# Minibinder variants against a transcription-repair-coupling factor domain

The starting minibinder covered a largely hydrophobic surface, formed by helices, a loop and an exposed strand edge, on a Pseudomonadota protein containing a transcription-repair-coupling factor C-terminal domain. All structures and binding effects described here were computed, and none was measured.

Target sequence: MMEEQSGHIREVGFELYQHMLEEAVASLKAGDLDDAIEDQWSPQITLGLAVMIPESYVPDLQLRLTLYKRLSALEDATEIDEFGAELIDRFGPLPEEVDHLLKLVFVKQLCRRCNIAKVDAGPKGMVITLRNGTFPNPPGLIQYISDQGKLAKIRPDQKIVLIRDWPKPLQRLKGAAVALTQLAKLAEEDN

Starting binder (64 residues): PPRRLSPEERDRLMVKLALLVFFGGLLPPGQFERMHREVAETMSQLSPEERRRIVRRVLGEDAQ

In silico complex, binder last:
């Protein structure tokens, strides 16, 4: 049973895993699932960075669990900045792991604004998969790709490839944030 | 018989579950698979009541 569940999640991605977990939770309660259902899809983002709040920064387990939940629900740059300021005030200067986690949450929000289902970043750039193959502003996307010259292309399978030199994972995080910010602005320009 | 977890084992399980639920899409694929396997195996060994308690704690359902 567990092997089948594990292999199934690996093949079909985070969304199915999240639905399977939510189904198990729903069988345990009669309550509202609004928080989880509203966000039934979440982009998959592979940048090679660990996701953690160090025990040395927040030793109390219950508090750390609460912080993870709050972090996952942040929706825009203002909320992320305010959350970062709160952490600094309560626990001290941000460890690099937490700073990276805040940036990952920001990248997640950019992906949602662009209708991006998946980002795979590596040393040579990143591959973007649109949800349902749809970008909110198709003419803007085409212009962006054209303006990039040889540094961007659309593959035959309709995935978007950005060609960069990112040998280190932090460069991938920062570079993805820059590119996705540009795409998010384009996504929001269409009427 | 259902497995009993030490407090430390239960805490580690809850952190792993929280990461899978709230950040699964952000985890490196190898880390996701390893953590999922560990959580799934451990949860399968618990009583249904203990599984429900852990899930509620992580989701915040039992928090004051």
């Amino acid at each position: 049973m567990m092997e089948e569940q594990s292999g199934h999640i690996r093949e079909v991605g985070f969304e199915l895993y999240q639905h399977m977990l939510e189904e198990a939770v729903a069988s345990l309660k009669a309550g509202d699932l609004d928080d989880a259902i509203e966000d039934q899809w979440s982009p998959q983002i592979t940048l090679g960075l660990a996701v953690m709040i160090p025990e040395s920064y927040v030793p109390d387990l219950q508090l750390r669990l609460t912080l993870y939940k709050r972090l996952s629900a942040l929706e825009d740059a203002t909320e992320i900045d305010e959350f970062g300021a709160e952490l600094i005030d309560r626990f001290g200067p941000l460890p690099e792991e937490v700073d990276h986690l805040l940036k990952l949450v920001f990248v997640k929000q950019l992906c949602r604004r662009c209708n991006i289902a998946k980002v795979d970043a590596g040393p040579k750039g990143m591959v973007i998969t649109l949800r349902n193959g749809t970008f909110p502003n198709p003419p803007g996307l085409i212009q962006y790709i054209s303006d990039q010259g040889k540094l961007a292309k659309i593959r035959p399978d309709q995935k978007i490839v950005l060609i960069r030199d990112w040998p280190k994972p932090l460069q991938r995080l920062k570079g993805a944030a820059v590119a996705l910010t540009q795409l998010a602005k384009l996504a929001e320009e269409d009427n | 018989p259902p497995r009993r977890l030490s407090p430390e084992e239960r805490d580690r399980l809850m952190v792993k579950l929280a990461l899978l639920v709230f950040f699964g899409g952000l985890l490196p694929p190898g880390q996701f698979e390893r953590m999922h396997r560990e959580v799934a195996e451990t949860m399968s060994q618990l009583s249904p009541e203990e599984r429900r308690r852990i899930v509620r704690r992580v989701l915040g359902e039992d928090a004051q």

The binder's first helix made most of the initial contacts, running from target L61 and L65 past Y68 to the strand at I45. Mutations always refer to the binder, and each variant was built on and compared with the running best.

## The first helix at target Y68

F22W, in the first helix, underperformed the starting design in silico. F22 had rested against target K69 and S72. In a different pose, the tryptophan kept K69, met target L16, H19 and M20, and hydrogen-bonded to target E23. The larger ring may not have fitted the original site.

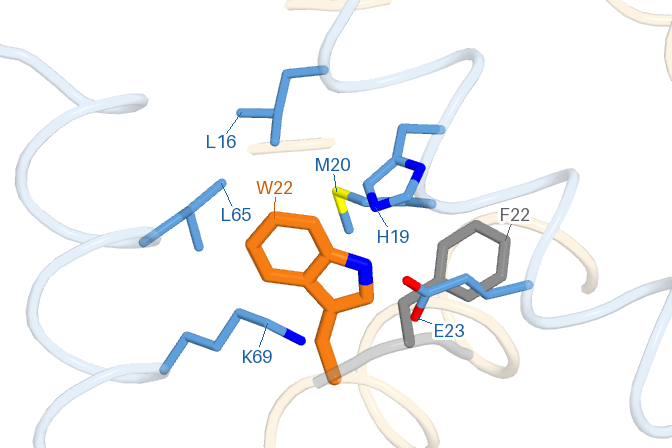
F22W with target L16, H19, M20, E23, L65 and K69, the old binder overlaid on the new pose; close-ups show old side chains in gray, new ones in orange and target residues in blue. In every panel, a dashed line is a polar contact in that particular model; the discussion ignores those that don't recur across predictions.

F22L was predicted to destabilize the complex severely. No reliable pose emerged, so its contacts could not be read, but leucine probably lacked the flat surface that the ring had offered target K69 and S72.

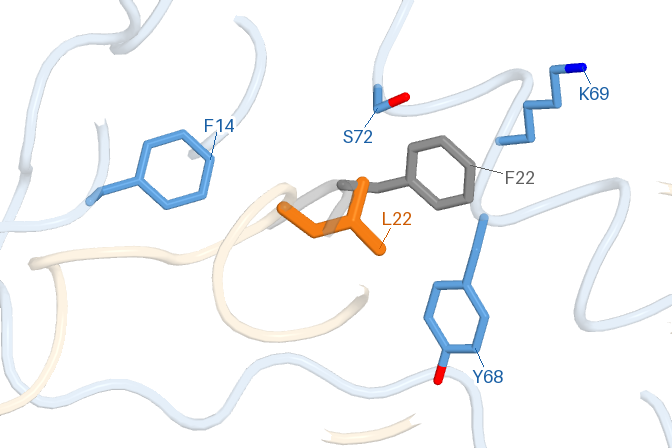
F22L overlaid on the earlier pose, with target F14, Y68, K69 and S72.

For L19A, one turn earlier, predicted affinity was far lower. The leucine had lain against target V51 and Y68, and the variant could not be placed with confidence. A methyl group was presumably too small to fill that hydrophobic space.

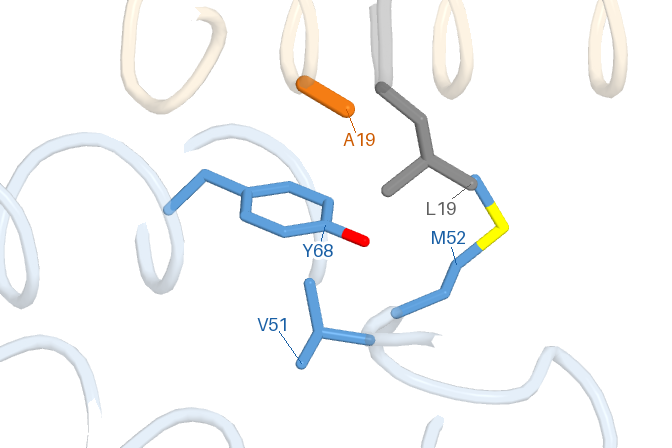
L19A with target V51, M52 and Y68.

L19I + L27F + F32Y + L59V was expected to be a much weaker binder, and its placement was uncertain. L19 and loop residue L27 had both touched target V51, the backbone of third-helix L59 had hydrogen-bonded to target K69, and second-helix F32 had no consistent partner. No single mutation could be blamed.

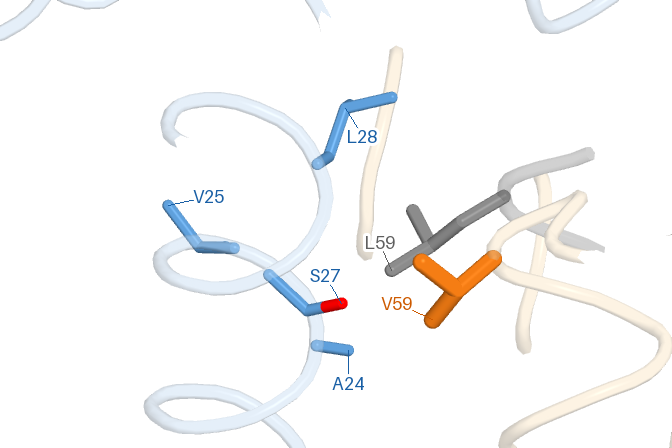
L59V with target A24, V25, S27 and L28.

## The second helix and the strand edge

E33D, in the second helix, underperformed by a wide margin in silico and gave no dependable pose. E33 had made no persistent target contact, so the interface did not explain this result. Aspartate's poorer helix propensity was one possible cause.

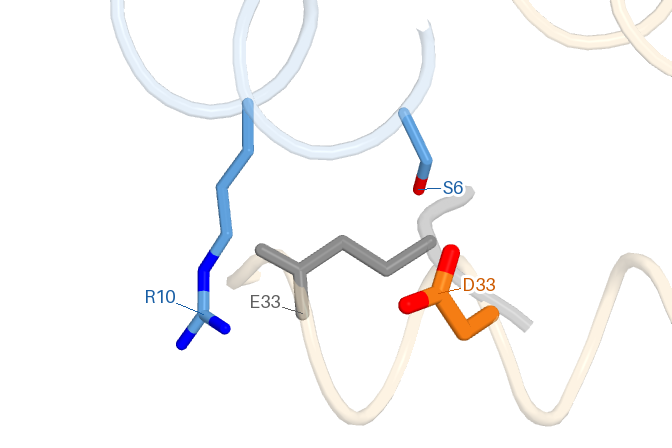
E33D overlaid on the earlier pose, with target S6 and R10.

G24F + G25L + H36S + E41V had lower predicted affinity. At the end of the first helix, F24 grazed target Y17, while L25 retained the backbone hydrogen bond to target I45 and added contacts with S42, P43 and Q44. Second-helix positions 36 and 41 stayed unengaged, and the pose shifted. Replacing two glycines may have strained the helix end, though this was not isolated.

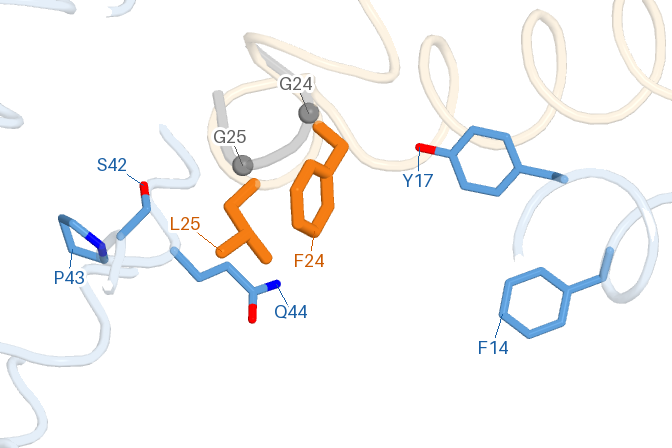
G25L and G24F with target F14, Y17, S42, P43 and Q44.

## Along the first helix

M14G + V15Y + V21L + F22W was predicted to destabilize the complex greatly, and no trustworthy pose was found. M14 had contacted target L65, V15 had brushed the same target helix, and V21 had no regular partner. Glycine removed a hydrophobic side chain and tends to loosen helices, while F22W had already fared poorly alone.

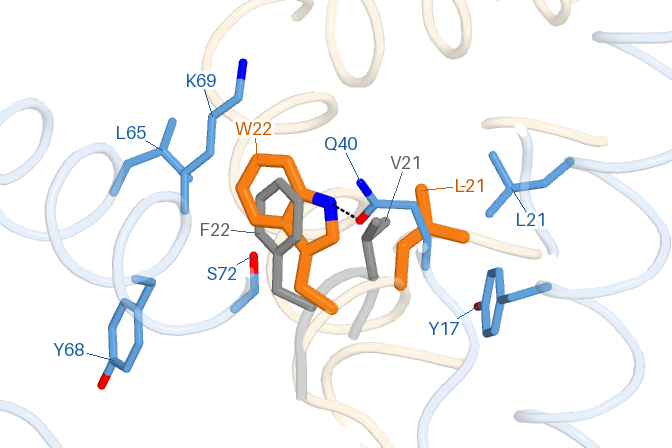
F22W and V21L with target Y17, L21, Q40, L65, Y68, K69 and S72.

L17F + V21Y + F23L + E33K outperformed the starting design in silico and became the running best. Binder L17 had only skimmed target Y17, but in the shifted pose both new rings, F17 and Y21, lay against target L21. L23 kept target V51, Y68, L71 and S72 while giving up L101, and K33 remained unengaged. Broader hydrophobic coverage plausibly helped, although the contributions were not separated.

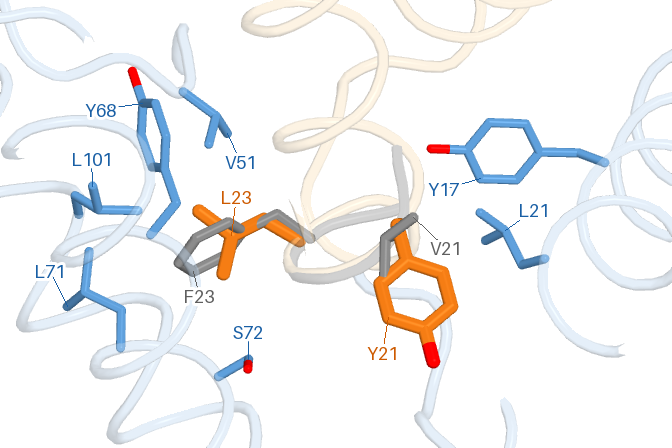
F23L and V21Y with target Y17, L21, V51, Y68, L71, S72 and L101.

## The periphery

M43F, in the second helix, left predicted affinity essentially unchanged and was not retained. The methionine had lacked a stable partner at this stage. The phenylalanine reached target F14, but the pose moved and binder Y21 lost target L21, so the gain and loss may have cancelled.

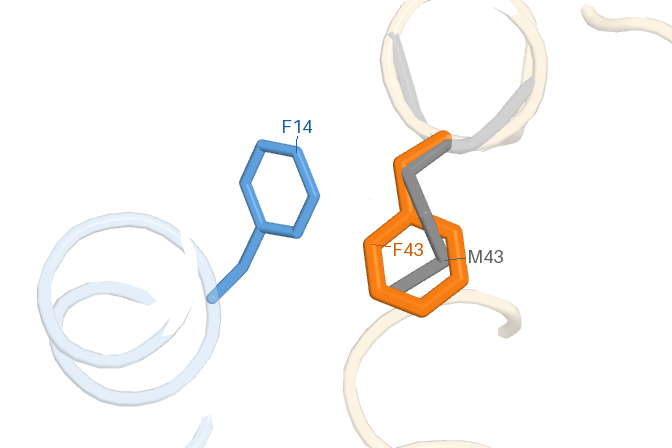
M43F with target F14, the old binder overlaid on the new pose.

A63Q, in the C-terminal loop, performed on a par with the running best in silico and was also set aside. The pose shifted, and alanine's contact with target Q62 gave way to no lasting contact, suggesting that it had contributed little.

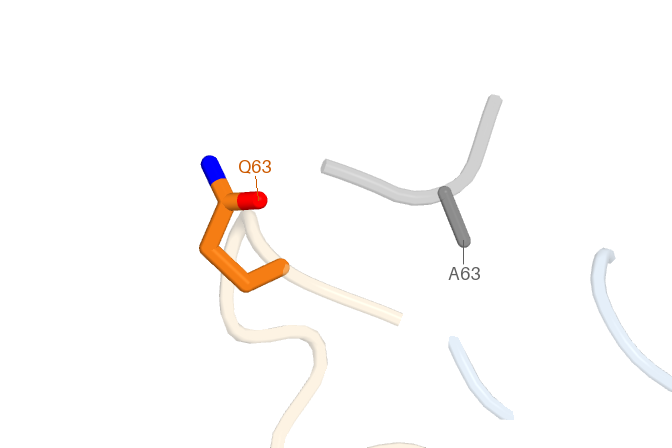
A63Q, with the old binder overlaid on the new pose and no target residue near enough to draw.

## The central hydrophobic patch

L19T was expected to be a far weaker binder. Where leucine had sat against target Y68, threonine only brushed Y68 and V51. The pose shifted, and binder R57 lost its backbone hydrogen bond to target Q62. Like alanine, the short, polar threonine apparently could not supply leucine's nonpolar reach.

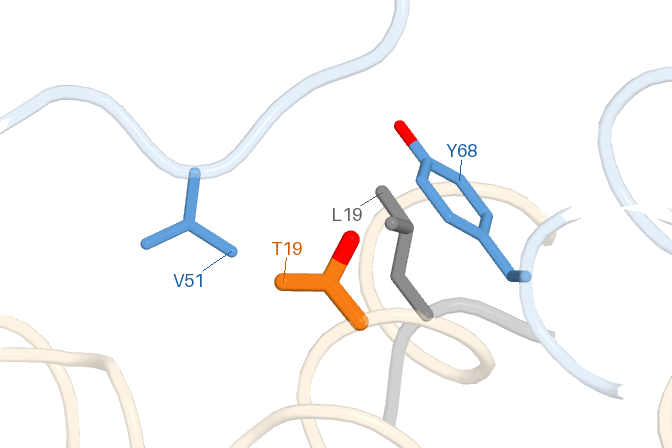
L19T with target V51 and Y68.

With F22Y, predicted affinity was higher, and the mutation joined the running best. The pose adjusted, but both rings contacted target Y68, K69 and S72. Tyrosine preserved the six-membered ring that leucine and tryptophan had altered. Its hydroxyl may have suited the polar surroundings, although no new hydrogen bond was seen.

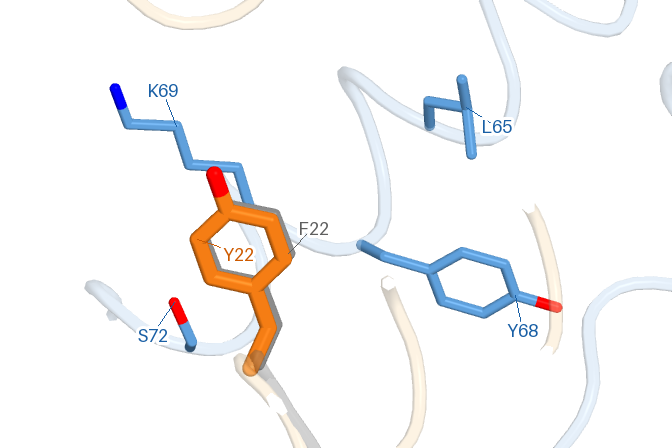
F22Y with target L65, Y68, K69 and S72.

Y21I was predicted to stabilize the complex and was carried forward. The tyrosine had by then settled against target M20, and isoleucine kept that partner, so the contacts alone did not account for the gain. A compact aliphatic side chain may have fitted the methionine more closely.

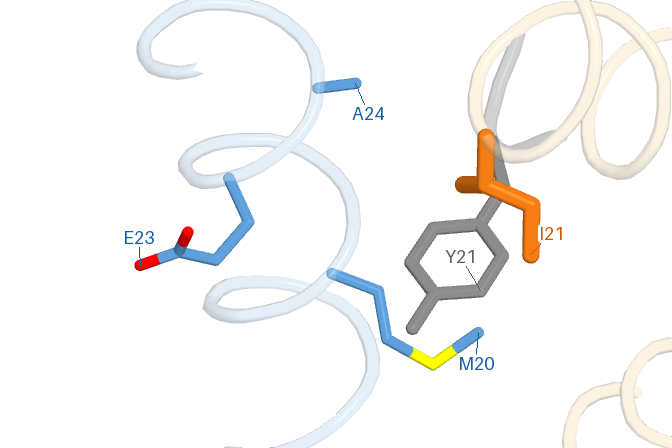
Y21I with target M20, E23 and A24.

## Contacts across the helices

V15A + I21V + F32D + R57M underperformed heavily in silico. Binder F32 had come to cover target A24, V25 and L28, but aspartate, a poor match for nonpolar residues, did not engage them. V21 contacted A24 and L28 instead of M20. Third-helix M57 lost arginine's hydrogen bonds to target Q62, while position 15 remained marginal. In the shifted pose, binder M14, F17 and L23 each lost a partner, and gains elsewhere, including a hydrogen bond from binder H36 to target Y17, evidently did not compensate.

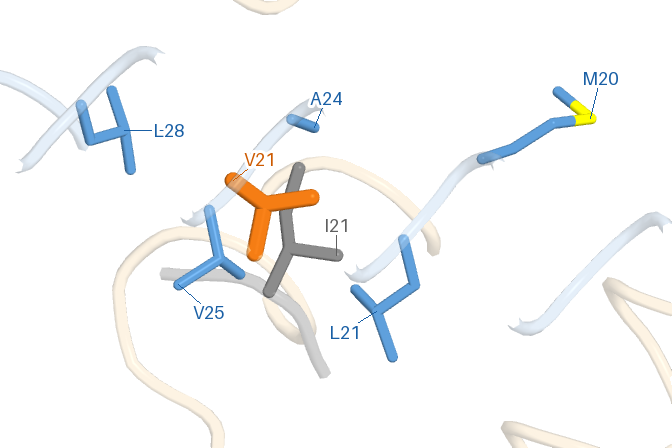
I21V with target M20, L21, A24, V25 and L28.

For L23F + L27F + F32L + Q64K, predicted affinity was much lower. F23 exchanged target V51 for L101, F27 stayed on V51, L32 lost target A24, V25 and L28, and the terminal residue remained free. As the pose moved, binder H36 reached target Y17 and Y22 reached target L28, but F17 and I21 left target M20, and F17 also left L21. This variant shared the loss of F32 with the previous one, which suggested a role for that ring without isolating it.

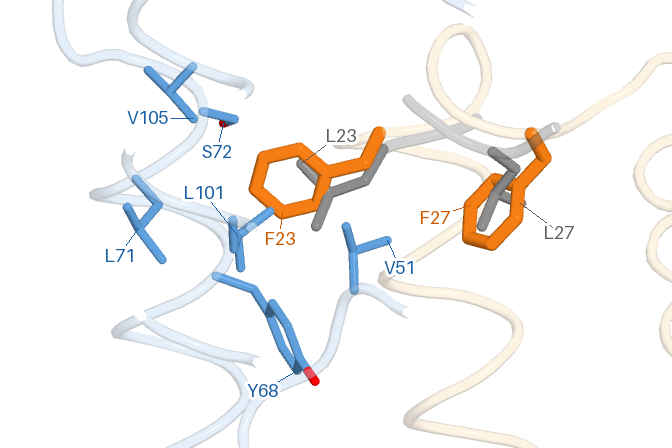
L23F and L27F with target V51, Y68, L71, S72, L101 and V105.

## The surface around target K69

A18R, in the first helix, was predicted to destabilize the complex sharply. Alanine had sat directly against target Y68, and the variant yielded no credible pose. Arginine was probably too large, and its charge may have been unfavorable near target K69.

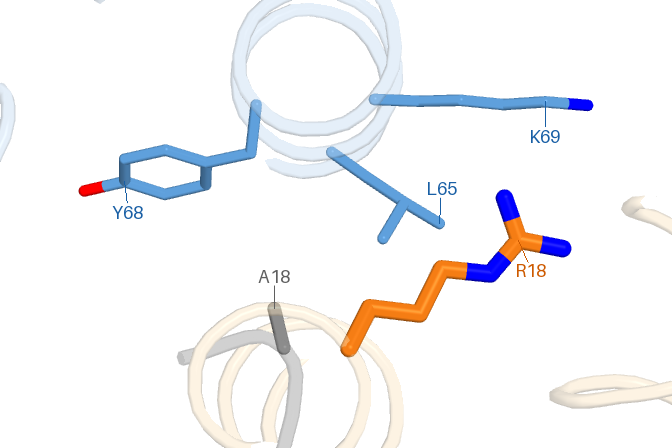
A18R with target L65, Y68 and K69.

L59Q, in the third helix, was expected to be a weaker binder. The backbone hydrogen bond to target K69 survived, but the side chain left target M20 for F14. Binder V55 also lost M20, while M14 lost target L61 and L23 lost target S72. The polar amide seemed a poorer cover for the methionine than leucine.

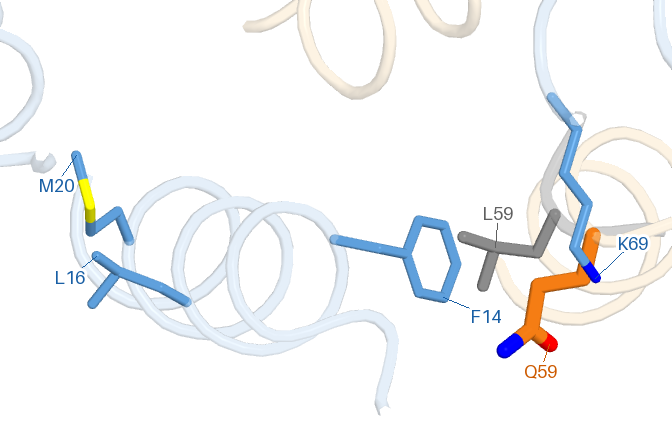
L59Q with target F14, L16, M20 and K69.

## The overall interface

The best design carried L17F + V21I + F22Y + F23L + E33K. It far outperformed the starting design in silico, and its interface was predicted with confidence.

Final binder: PPRRLSPEERDRLMVKFALLIYLGGLLPPGQFKRMHREVAETMSQLSPEERRRIVRRVLGEDAQ

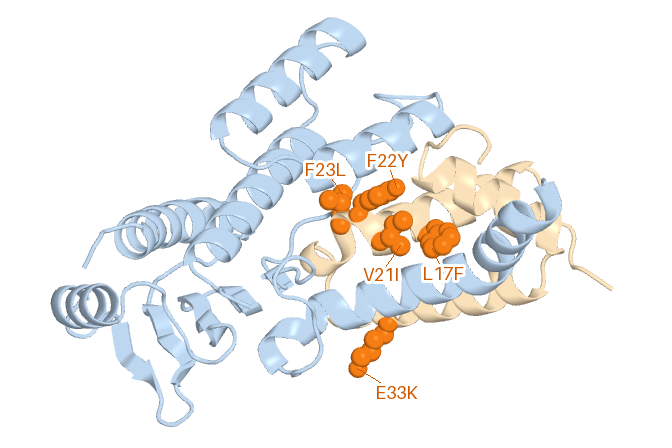
The final complex, with the target in pale blue, the binder in pale orange and side chains that differ from the start as orange spheres.

The predictions favored close hydrophobic packing around target Y68, with a small alanine at binder position 18, leucine at 19 and a six-membered aromatic ring, preferably tyrosine, at 22. Binder L23, L26 and L27 extended this core over target V51.

They also favored nonpolar coverage of the target helix spanning Y17 to L28. Binder I21 and L59 on target M20 were supported by single mutations, whereas the evidence for F17 and F32 came only from combinations. Hydrogen bonds from binder G25 to target I45, R57 to Q62 and L59 to K69 completed the modelled interface.

The changes to avoid, according to the predictions, were arginine at 18, short side chains at 19, leucine or tryptophan at 22, aspartate at 33 and glutamine at 59. Extra contacts did not by themselves raise predicted affinity, particularly when the binder moved and gave up existing ones.